# Nanobody variants against a Mycobacterium kansasii HTH LysR-type domain-containing protein

Target, the HTH LysR-type domain-containing protein from Mycobacterium kansasii: MPLSSRMPELASFEIFLAIAQTGSLGGAARELGLTQQAVSKRLAAMEAQVGVTLAARTTRGSQLTPAGVVVAEWAARLLDVASEVDAGLGALRKEGRERIKVVASQTIAEQLMPHWLLSLQDAARRRGDSAPR

Starting nanobody, numbered sequentially along the chain: QVQLVESGGGSVQPGGSLRLSCVVSGYSILIFTIGWFRQVPGKGLEWVSGIRPTRGTTYYADSVKGRFTISQDNAKNTVYLQMNSLKPEDTAMYYCAAGSRYSRDSDEYLYWGKGTQVTVSS

Predicted complex (target, then binder):
Amino acid sequence: MPLSSRMPELASFEIFLAIAQTGSLGGAARELGLTQQAVSKRLAAMEAQVGVTLAARTTRGSQLTPAGVVVAEWAARLLDVASEVDAGLGALRKEGRERIKVVASQTIAEQLMPHWLLSLQDAARRRGDSAPR
Amino acid sequence: QVQLVESGGGSVQPGGSLRLSCVVSGYSILIFTIGWFRQVPGKGLEWVSGIRPTRGTTYYADSVKGRFTISQDNAKNTVYLQMNSLKPEDTAMYYCAAGSRYSRDSDEYLYWGKGTQVTVSS
């Protein structure tokens, strides 16, 4: 099934997670090498795209809304998998140049398995899954 | 606001065991990488162990590998450090810290607890 047009790009999740982690737009900007203006614009665009407010400005920085807390946890999981894929793609480019054997990533399999399998584990009875792990 | 509180420190004889706890409040441990650091008075911070809670990936300094085990309990939003076969050299103030990514460099960590003392002596 294709993702909806409401689904943000990975870069948007990355910026949002940095805001959550650092507690401020400025902290996120510093972590990502962006201006605070760019971070603010990307957060606003993400909120418009998903249709909910995720963070609010306070006198001390940025605070996540209840929806923002949930989205930050999703972003952390999503970006861990994305980072694994990005590293794996880098390894494939190096393998191609040096003709080093492609290493099948055990970590990609582990990262891709947990989310929907964990949801199924919460059921009273488990159904068979087609996932390789 | 993110806060970290360590507990479980104390005094033990060489060869003993302790389990440290790091309770995180504010946000889920899943959005951070959690590290344990230690400090002997008059010396800098030494990285001990780390965990990436989304994956459960664990990391250890060579000096503690095989003796210490880092783990997590997501329901309690807590990270543990099980310290076995303790040596006098393990005597230090132990701190937990939360950051955005894995690092052995204490400067990369955003939030810190106040520490819990571990003393290993005869």

All structures and binding effects described here come from computation rather than experiment.

## 1. R52Y/S100L/Y111S

The variant R52Y/S100L/Y111S ranks far lower than the starting nanobody, which remains the current lead. In CDR2, Tyr52 offers target Asp80 a hydrogen bond in place of the arginine's salt bridge. In CDR3, Leu100 trades a hydrogen bond to target Glu31 for packing against that residue, Gln21 and Thr22. Binder Ser111 loses the tyrosine's hydrogen bonds to the target backbone at Gln21 and Thr22. The polar losses probably outweigh the new packing, but the mutations cannot be judged separately.

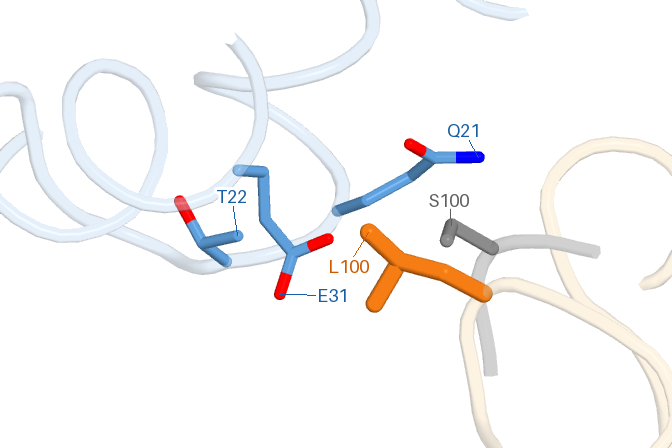
S100L with target Gln21, Thr22 and Glu31; close-ups show the old side chain in gray, the new one in orange and target residues in blue. The close-ups each come from a single predicted structure, whose polar contacts are dashed; some don't hold up in repeat predictions, and the text doesn't count them.

## 2. S28Y

Predicted binding is reduced by S28Y. Ser28, in CDR1, rests against target Glu73, whereas the tyrosine only grazes it. Binder Tyr27 also loses its hydrogen bond to target Leu64 and its packing with Val69, and binder Ile31 parts from target Glu73. The large ring seems to disturb its neighbors without adding a useful contact.

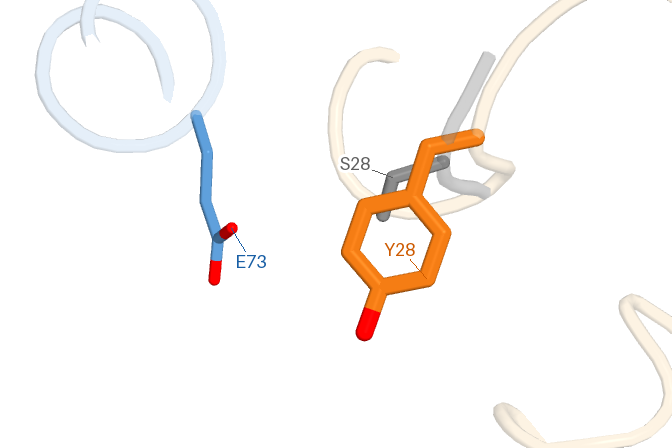
S28Y beside target Glu73.

## 3. F32L

F32L is strongly disfavored by the calculation. In the current lead, Phe32 of CDR1 lies against target Gln21. The variant has no reliable binding geometry, so its contacts cannot explain the drop. The ring may help support CDR1 in this particular sequence context.

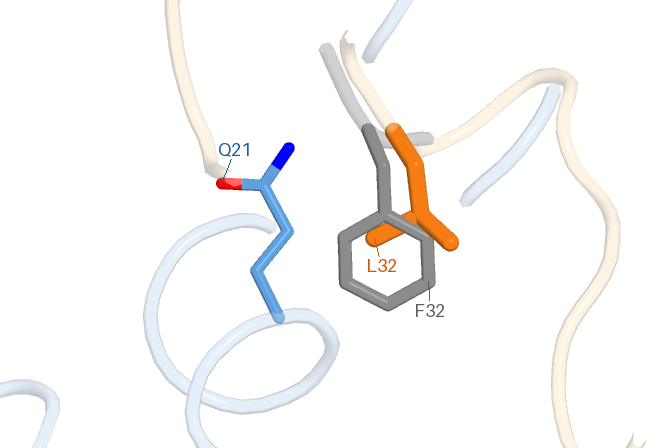
F32L beside target Gln21.

## 4. Y27V/I31Y/S100N

With Y27V/I31Y/S100N, predicted affinity is much lower. In the current lead, binder Ile31 nestles among the target's helical residues Leu17, Ala20, Gln21, Ala72 and Glu73, a site that may be too tight for tyrosine. Valine also cannot reproduce the hydrogen bond from binder Tyr27 to the target backbone, and asparagine replaces a serine bonded to target Glu31. The variant cannot be placed with confidence, and each mutation's share is unknown.

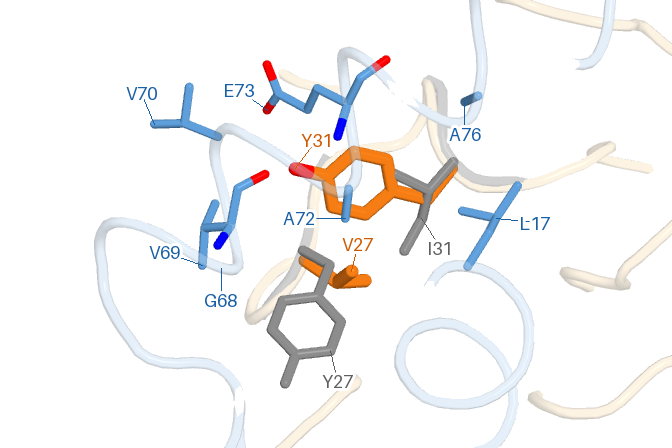
I31Y and Y27V laid onto the earlier design's pose, with target Leu17, Val69, Ala72, Glu73 and Ala76 among the residues drawn.

## 5. Y27P/L110R/Y111L

By the model, Y27P/L110R/Y111L is far less likely to bind than the current lead. Binder Pro27 gives up the contacts with target Leu64 and Val69, and binder Leu111 lacks a side-chain donor for the target backbone. Arg110, in CDR3, gains a salt bridge to target Glu31, but the nanobody shifts and its Ser100 and Arg101 lose their bonds to that glutamate. The new charge pair thus appears to replace existing interactions rather than add to them.

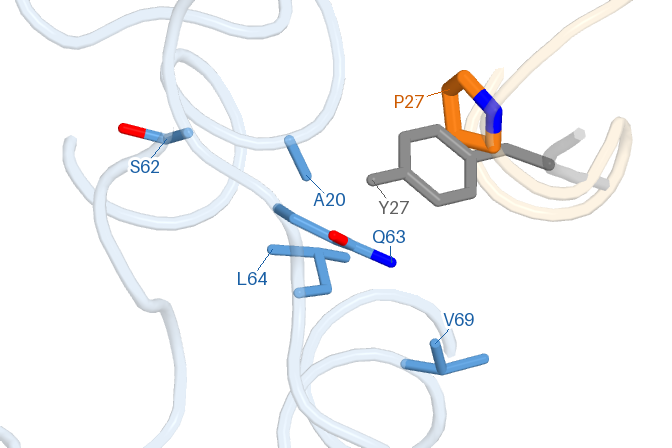
Y27P with target Ala20, Ser62, Gln63, Leu64 and Val69.

## 6. Y27W/S28E/S100G

The combination Y27W/S28E/S100G ranks far lower. No dependable complex emerges, leaving only the old contacts as a guide. Binder Glu28 would bring a negative charge next to target Glu73, and binder Gly100 has no hydroxyl for target Glu31. Tryptophan may also fit poorly where the tyrosine meets target Leu64 and Val69.

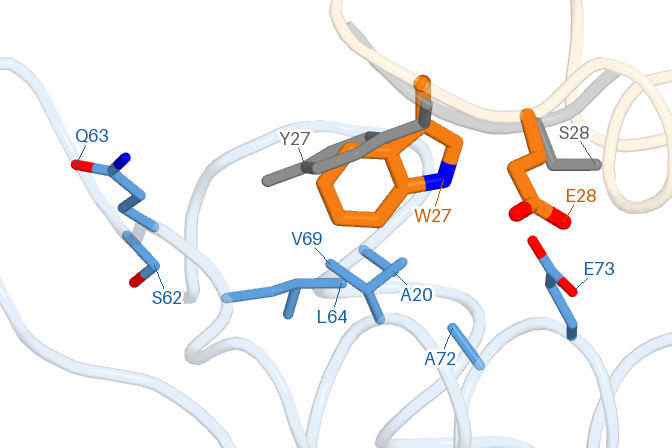
Y27W and S28E laid onto the earlier design's pose, with target residues including Ala20, Leu64, Val69 and Glu73.

## 7. Y27H

Y27H leaves predicted binding essentially unchanged and is not carried forward. Binder His27 still leans on target Leu64, but no longer on Val69, and its hydrogen bond goes to the target backbone at Ala20 instead of Leu64. Binder Ser28 gains a hydrogen bond to target Glu73. These exchanges seem to balance, suggesting that the tyrosine's particular contacts are replaceable.

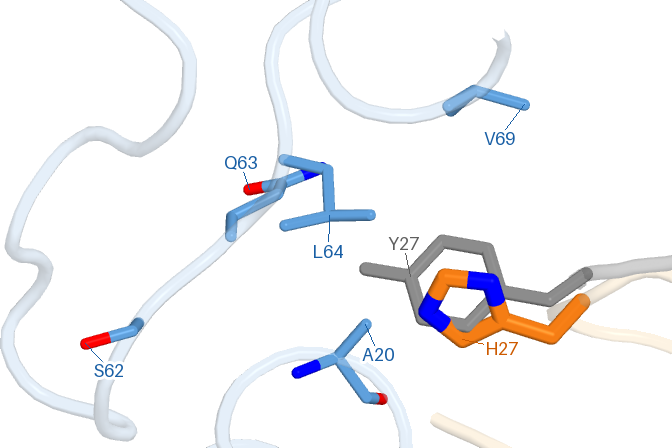
Y27H with target Ala20, Ser62, Gln63, Leu64 and Val69.

## 8. Y111F

Predicted affinity is lower for Y111F. Binder Tyr111 hydrogen-bonds to the target backbone at Gln21 and Thr22, where a helix ends. Phenylalanine keeps the ring but loses those bonds and only brushes target Gln21. Backbone groups at helix ends often lack partners within the helix, which probably makes the tyrosine hydroxyl valuable here.

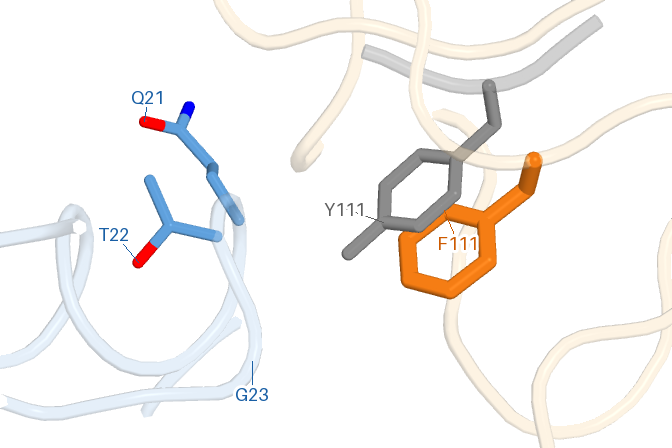
Y111F with target Gln21, Thr22 and Gly23.

## 9. S100G

The calculation disfavors S100G. Binder Ser100 hydrogen-bonds to target Glu31, while glycine makes only marginal contact with target Gln21. Farther away, binder Arg55 loses its salt bridge to target Glu84. These losses, perhaps together with a more flexible CDR3, could account for the result.

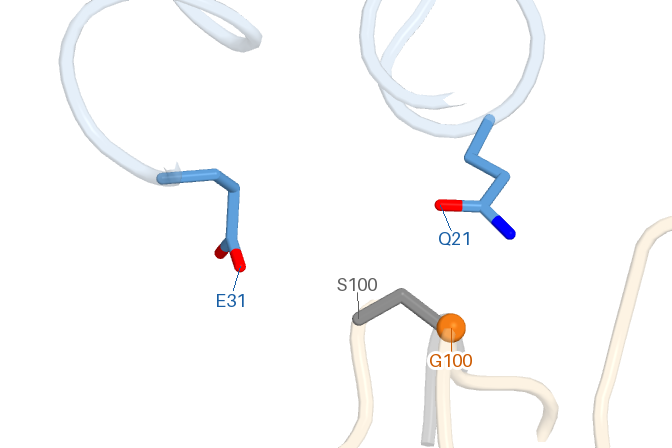
S100G with target Gln21 and Glu31.

## 10. I31T

I31T sharply reduces predicted binding. Binder Ile31 bridges two helical stretches of the target, touching Leu17, Ala20 and Gln21 on one and Ala72 and Glu73 on the other. With the smaller, more polar threonine, the model finds no convincing placement. This points to the isoleucine as a hydrophobic anchor.

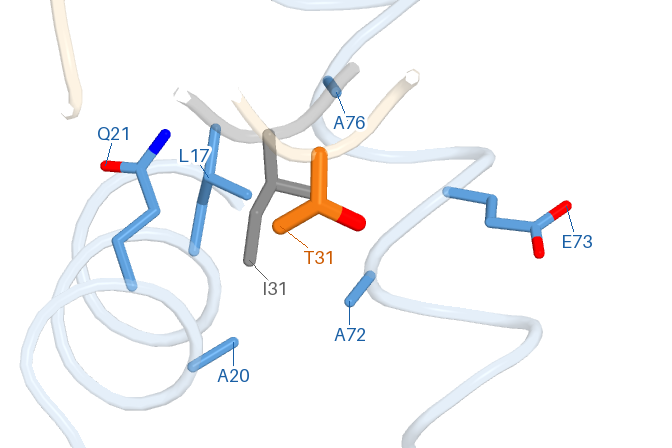
I31T with target Leu17, Ala20, Gln21, Ala72, Glu73 and Ala76.

## 11. L30F/R55G/Y111F

L30F/R55G/Y111F ranks far below the current lead. Its bound geometry is uncertain, but it removes both the binder arginine that pairs with target Glu84 and the hydroxyl of binder Tyr111. Leu30, in CDR1, only skims target Glu73, Ala76 and Arg77 in the current lead. Because Y111F alone costs less, one or both of the other mutations probably add to the penalty.

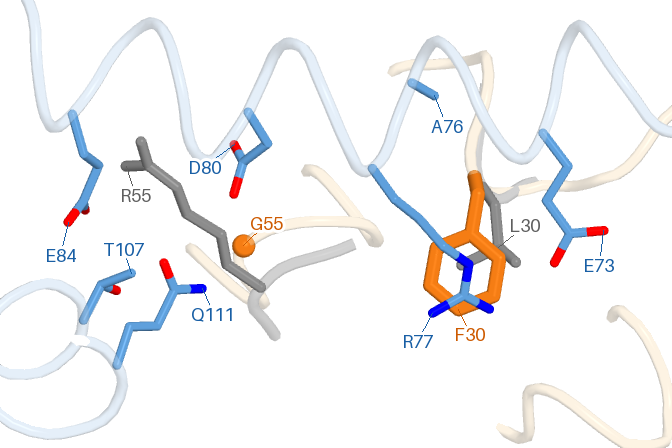
L30F and R55G with target residues including Glu73, Ala76, Arg77, Asp80 and Glu84.

## 12. F32K/R55T/Y111I

Predicted affinity falls steeply with F32K/R55T/Y111I. The mutations replace the two aromatic binder residues that lie against target Gln21 and remove the charge facing target Glu84. No trustworthy pose results. Weakening separate parts of the interface at once is a plausible cause.

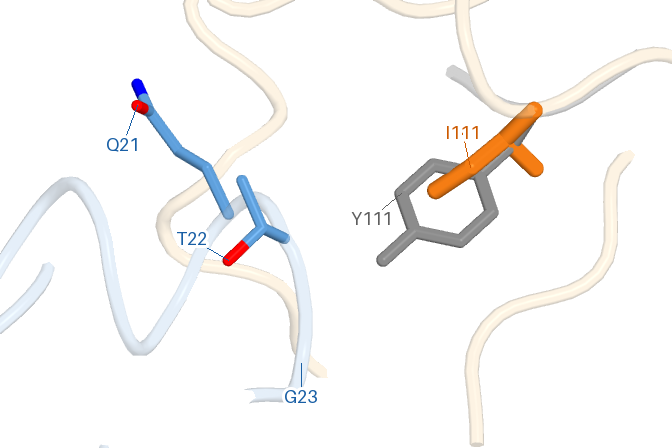
Y111I laid onto the earlier design's pose, with target Gln21, Thr22 and Gly23.

## 13. Y27N/S28E/R52H

The model rates Y27N/S28E/R52H much less likely to bind. In the binder, Asn27 shortens the side chain that reaches target Leu64, Glu28 adds an acid near target Glu73, and the mostly neutral His52 replaces the salt-bridge partner of target Asp80. A poorer charge match with this acidic helix may be responsible, although the new contacts cannot be modelled reliably.

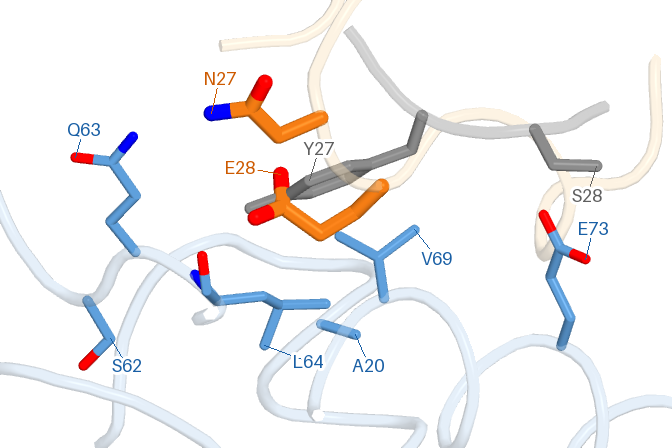
Y27N and S28E laid onto the earlier design's pose, with target residues including Ala20, Leu64, Val69 and Glu73.

## 14. Y27K

Y27K ranks higher and becomes the current lead. Binder Lys27 leaves target Leu64 and Val69 and hydrogen-bonds to the target backbone at Ala20. Elsewhere, binder Leu30 settles against target Glu73, and binder Arg55 adds a salt bridge to target Asp80 and packing with Val81. Histidine reaches the same backbone without a gain, so that bond alone is an unlikely explanation. The added positive charge or the adjustments elsewhere may contribute.

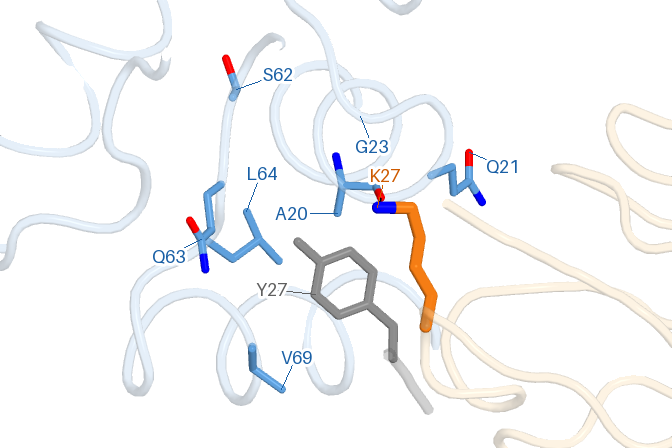
Y27K with target residues including Ala20, Gln21, Leu64 and Val69.

## 15. S100R

Adding S100R improves predicted binding, and the current lead now carries Y27K/S100R. In the Lys27 background, binder Ser100 hardly reaches target Gln21 and Glu31. Arginine packs against both, forms a salt bridge with the glutamate and hydrogen-bonds to the glutamine through its side chain and backbone. Its length and charge appear well matched to this polar patch.

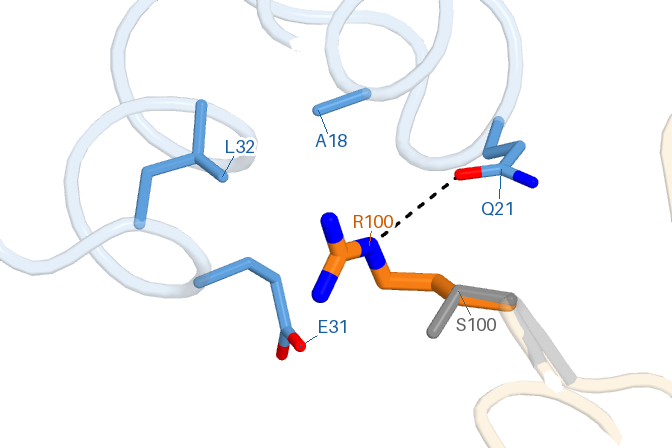
S100R with target Ala18, Gln21, Glu31 and Leu32.

## 16. L110S

Relative to the current lead, L110S is strongly disfavored. Binder Leu110 sits against target Gln21, whereas serine makes only a glancing contact with target Glu31. This modest change does not fully explain so large an effect. The leucine may also shield nearby hydrogen bonds or help shape CDR3.

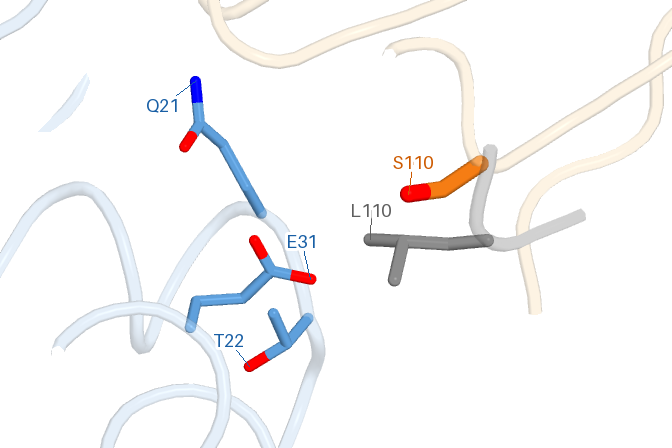
L110S with target Gln21, Thr22 and Glu31.

## 17. R100K

Predicted affinity is about the same with R100K, so the current lead keeps arginine. Binder Lys100 preserves the salt bridge and packing with target Glu31, as well as the backbone hydrogen bond to target Gln21, but loses the arginine's other contacts with that glutamine. A long, positive side chain therefore seems to matter more than the guanidinium group itself.

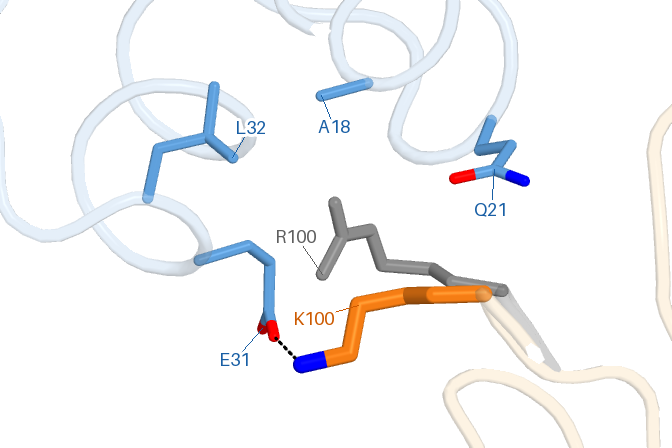
R100K with target Ala18, Gln21, Glu31 and Leu32.

## 18. K27I/F32L/T54S

K27I/F32L/T54S is favored by the calculation and becomes the current lead. Binder Ile27 exchanges the hydrogen bond to target Ala20 for packing against target Gln21, which binder Leu32 now scarcely contacts. In CDR2, Ser54 hydrogen-bonds to target Asp80, where the threonine bonded to the backbone of target Arg77. Binder Ile31 gains contact with target Ala76. Against this, binder Arg55 loses its salt bridge to target Asp80 and its packing with Val81, and binder Leu110 leaves target Gln21.

F32L alone is strongly disfavored in the starting nanobody, so its effect appears to depend on context. Ile27 may take over the phenylalanine's packing role, but no variant isolates the source of the gain.

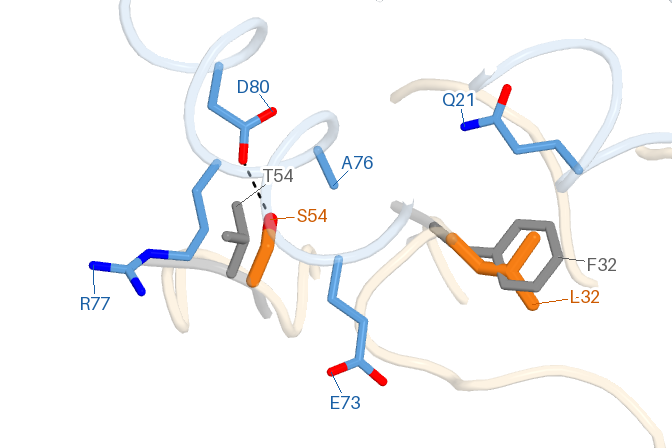
T54S and F32L with target Gln21, Glu73, Ala76, Arg77 and Asp80.

## Final design and target preferences

The best design carries Y27I/F32L/T54S/S100R. It ranks far higher than the starting nanobody, and its interface is predicted with confidence.

Final sequence: QVQLVESGGGSVQPGGSLRLSCVVSGISILILTIGWFRQVPGKGLEWVSGIRPSRGTTYYADSVKGRFTISQDNAKNTVYLQMNSLKPEDTAMYYCAAGRRYSRDSDEYLYWGKGTQVTVSS

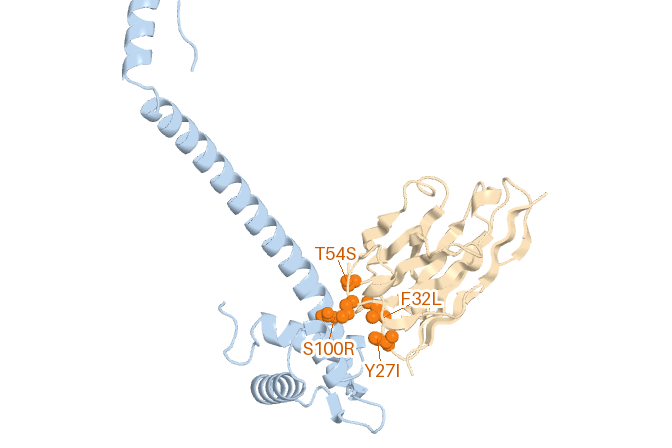
The final complex, with the target in pale blue, the binder in pale orange and side chains that differ from the start as orange spheres.

The predictions favor a binder anchored by a hydrophobic Ile31 between the target helices bearing Gln21 and Glu73. Near target Gln21 and Thr22, they favor Leu110 for nonpolar packing and Tyr111 for its hydroxyl. Binder position 100 is best served by arginine or lysine, paired with target Glu31. On the acidic helix, the best design presents Arg52 and Ser54 to target Asp80 and Arg55 to target Glu84, although none of these binder positions is tested alone.

Binder position 27 is more permissive, accepting histidine, lysine or, alongside other mutations, isoleucine. Position 28 fares better with a small serine than with tyrosine, and leucine at 32 is favored only in the final combination. The predictions argue against small polar residues at binder positions 31 and 110, glycine at 100 and loss of the tyrosine hydroxyl at 111. More tentatively, they discourage an acid at 28 or removal of the CDR2 arginines that face the target's carboxylates.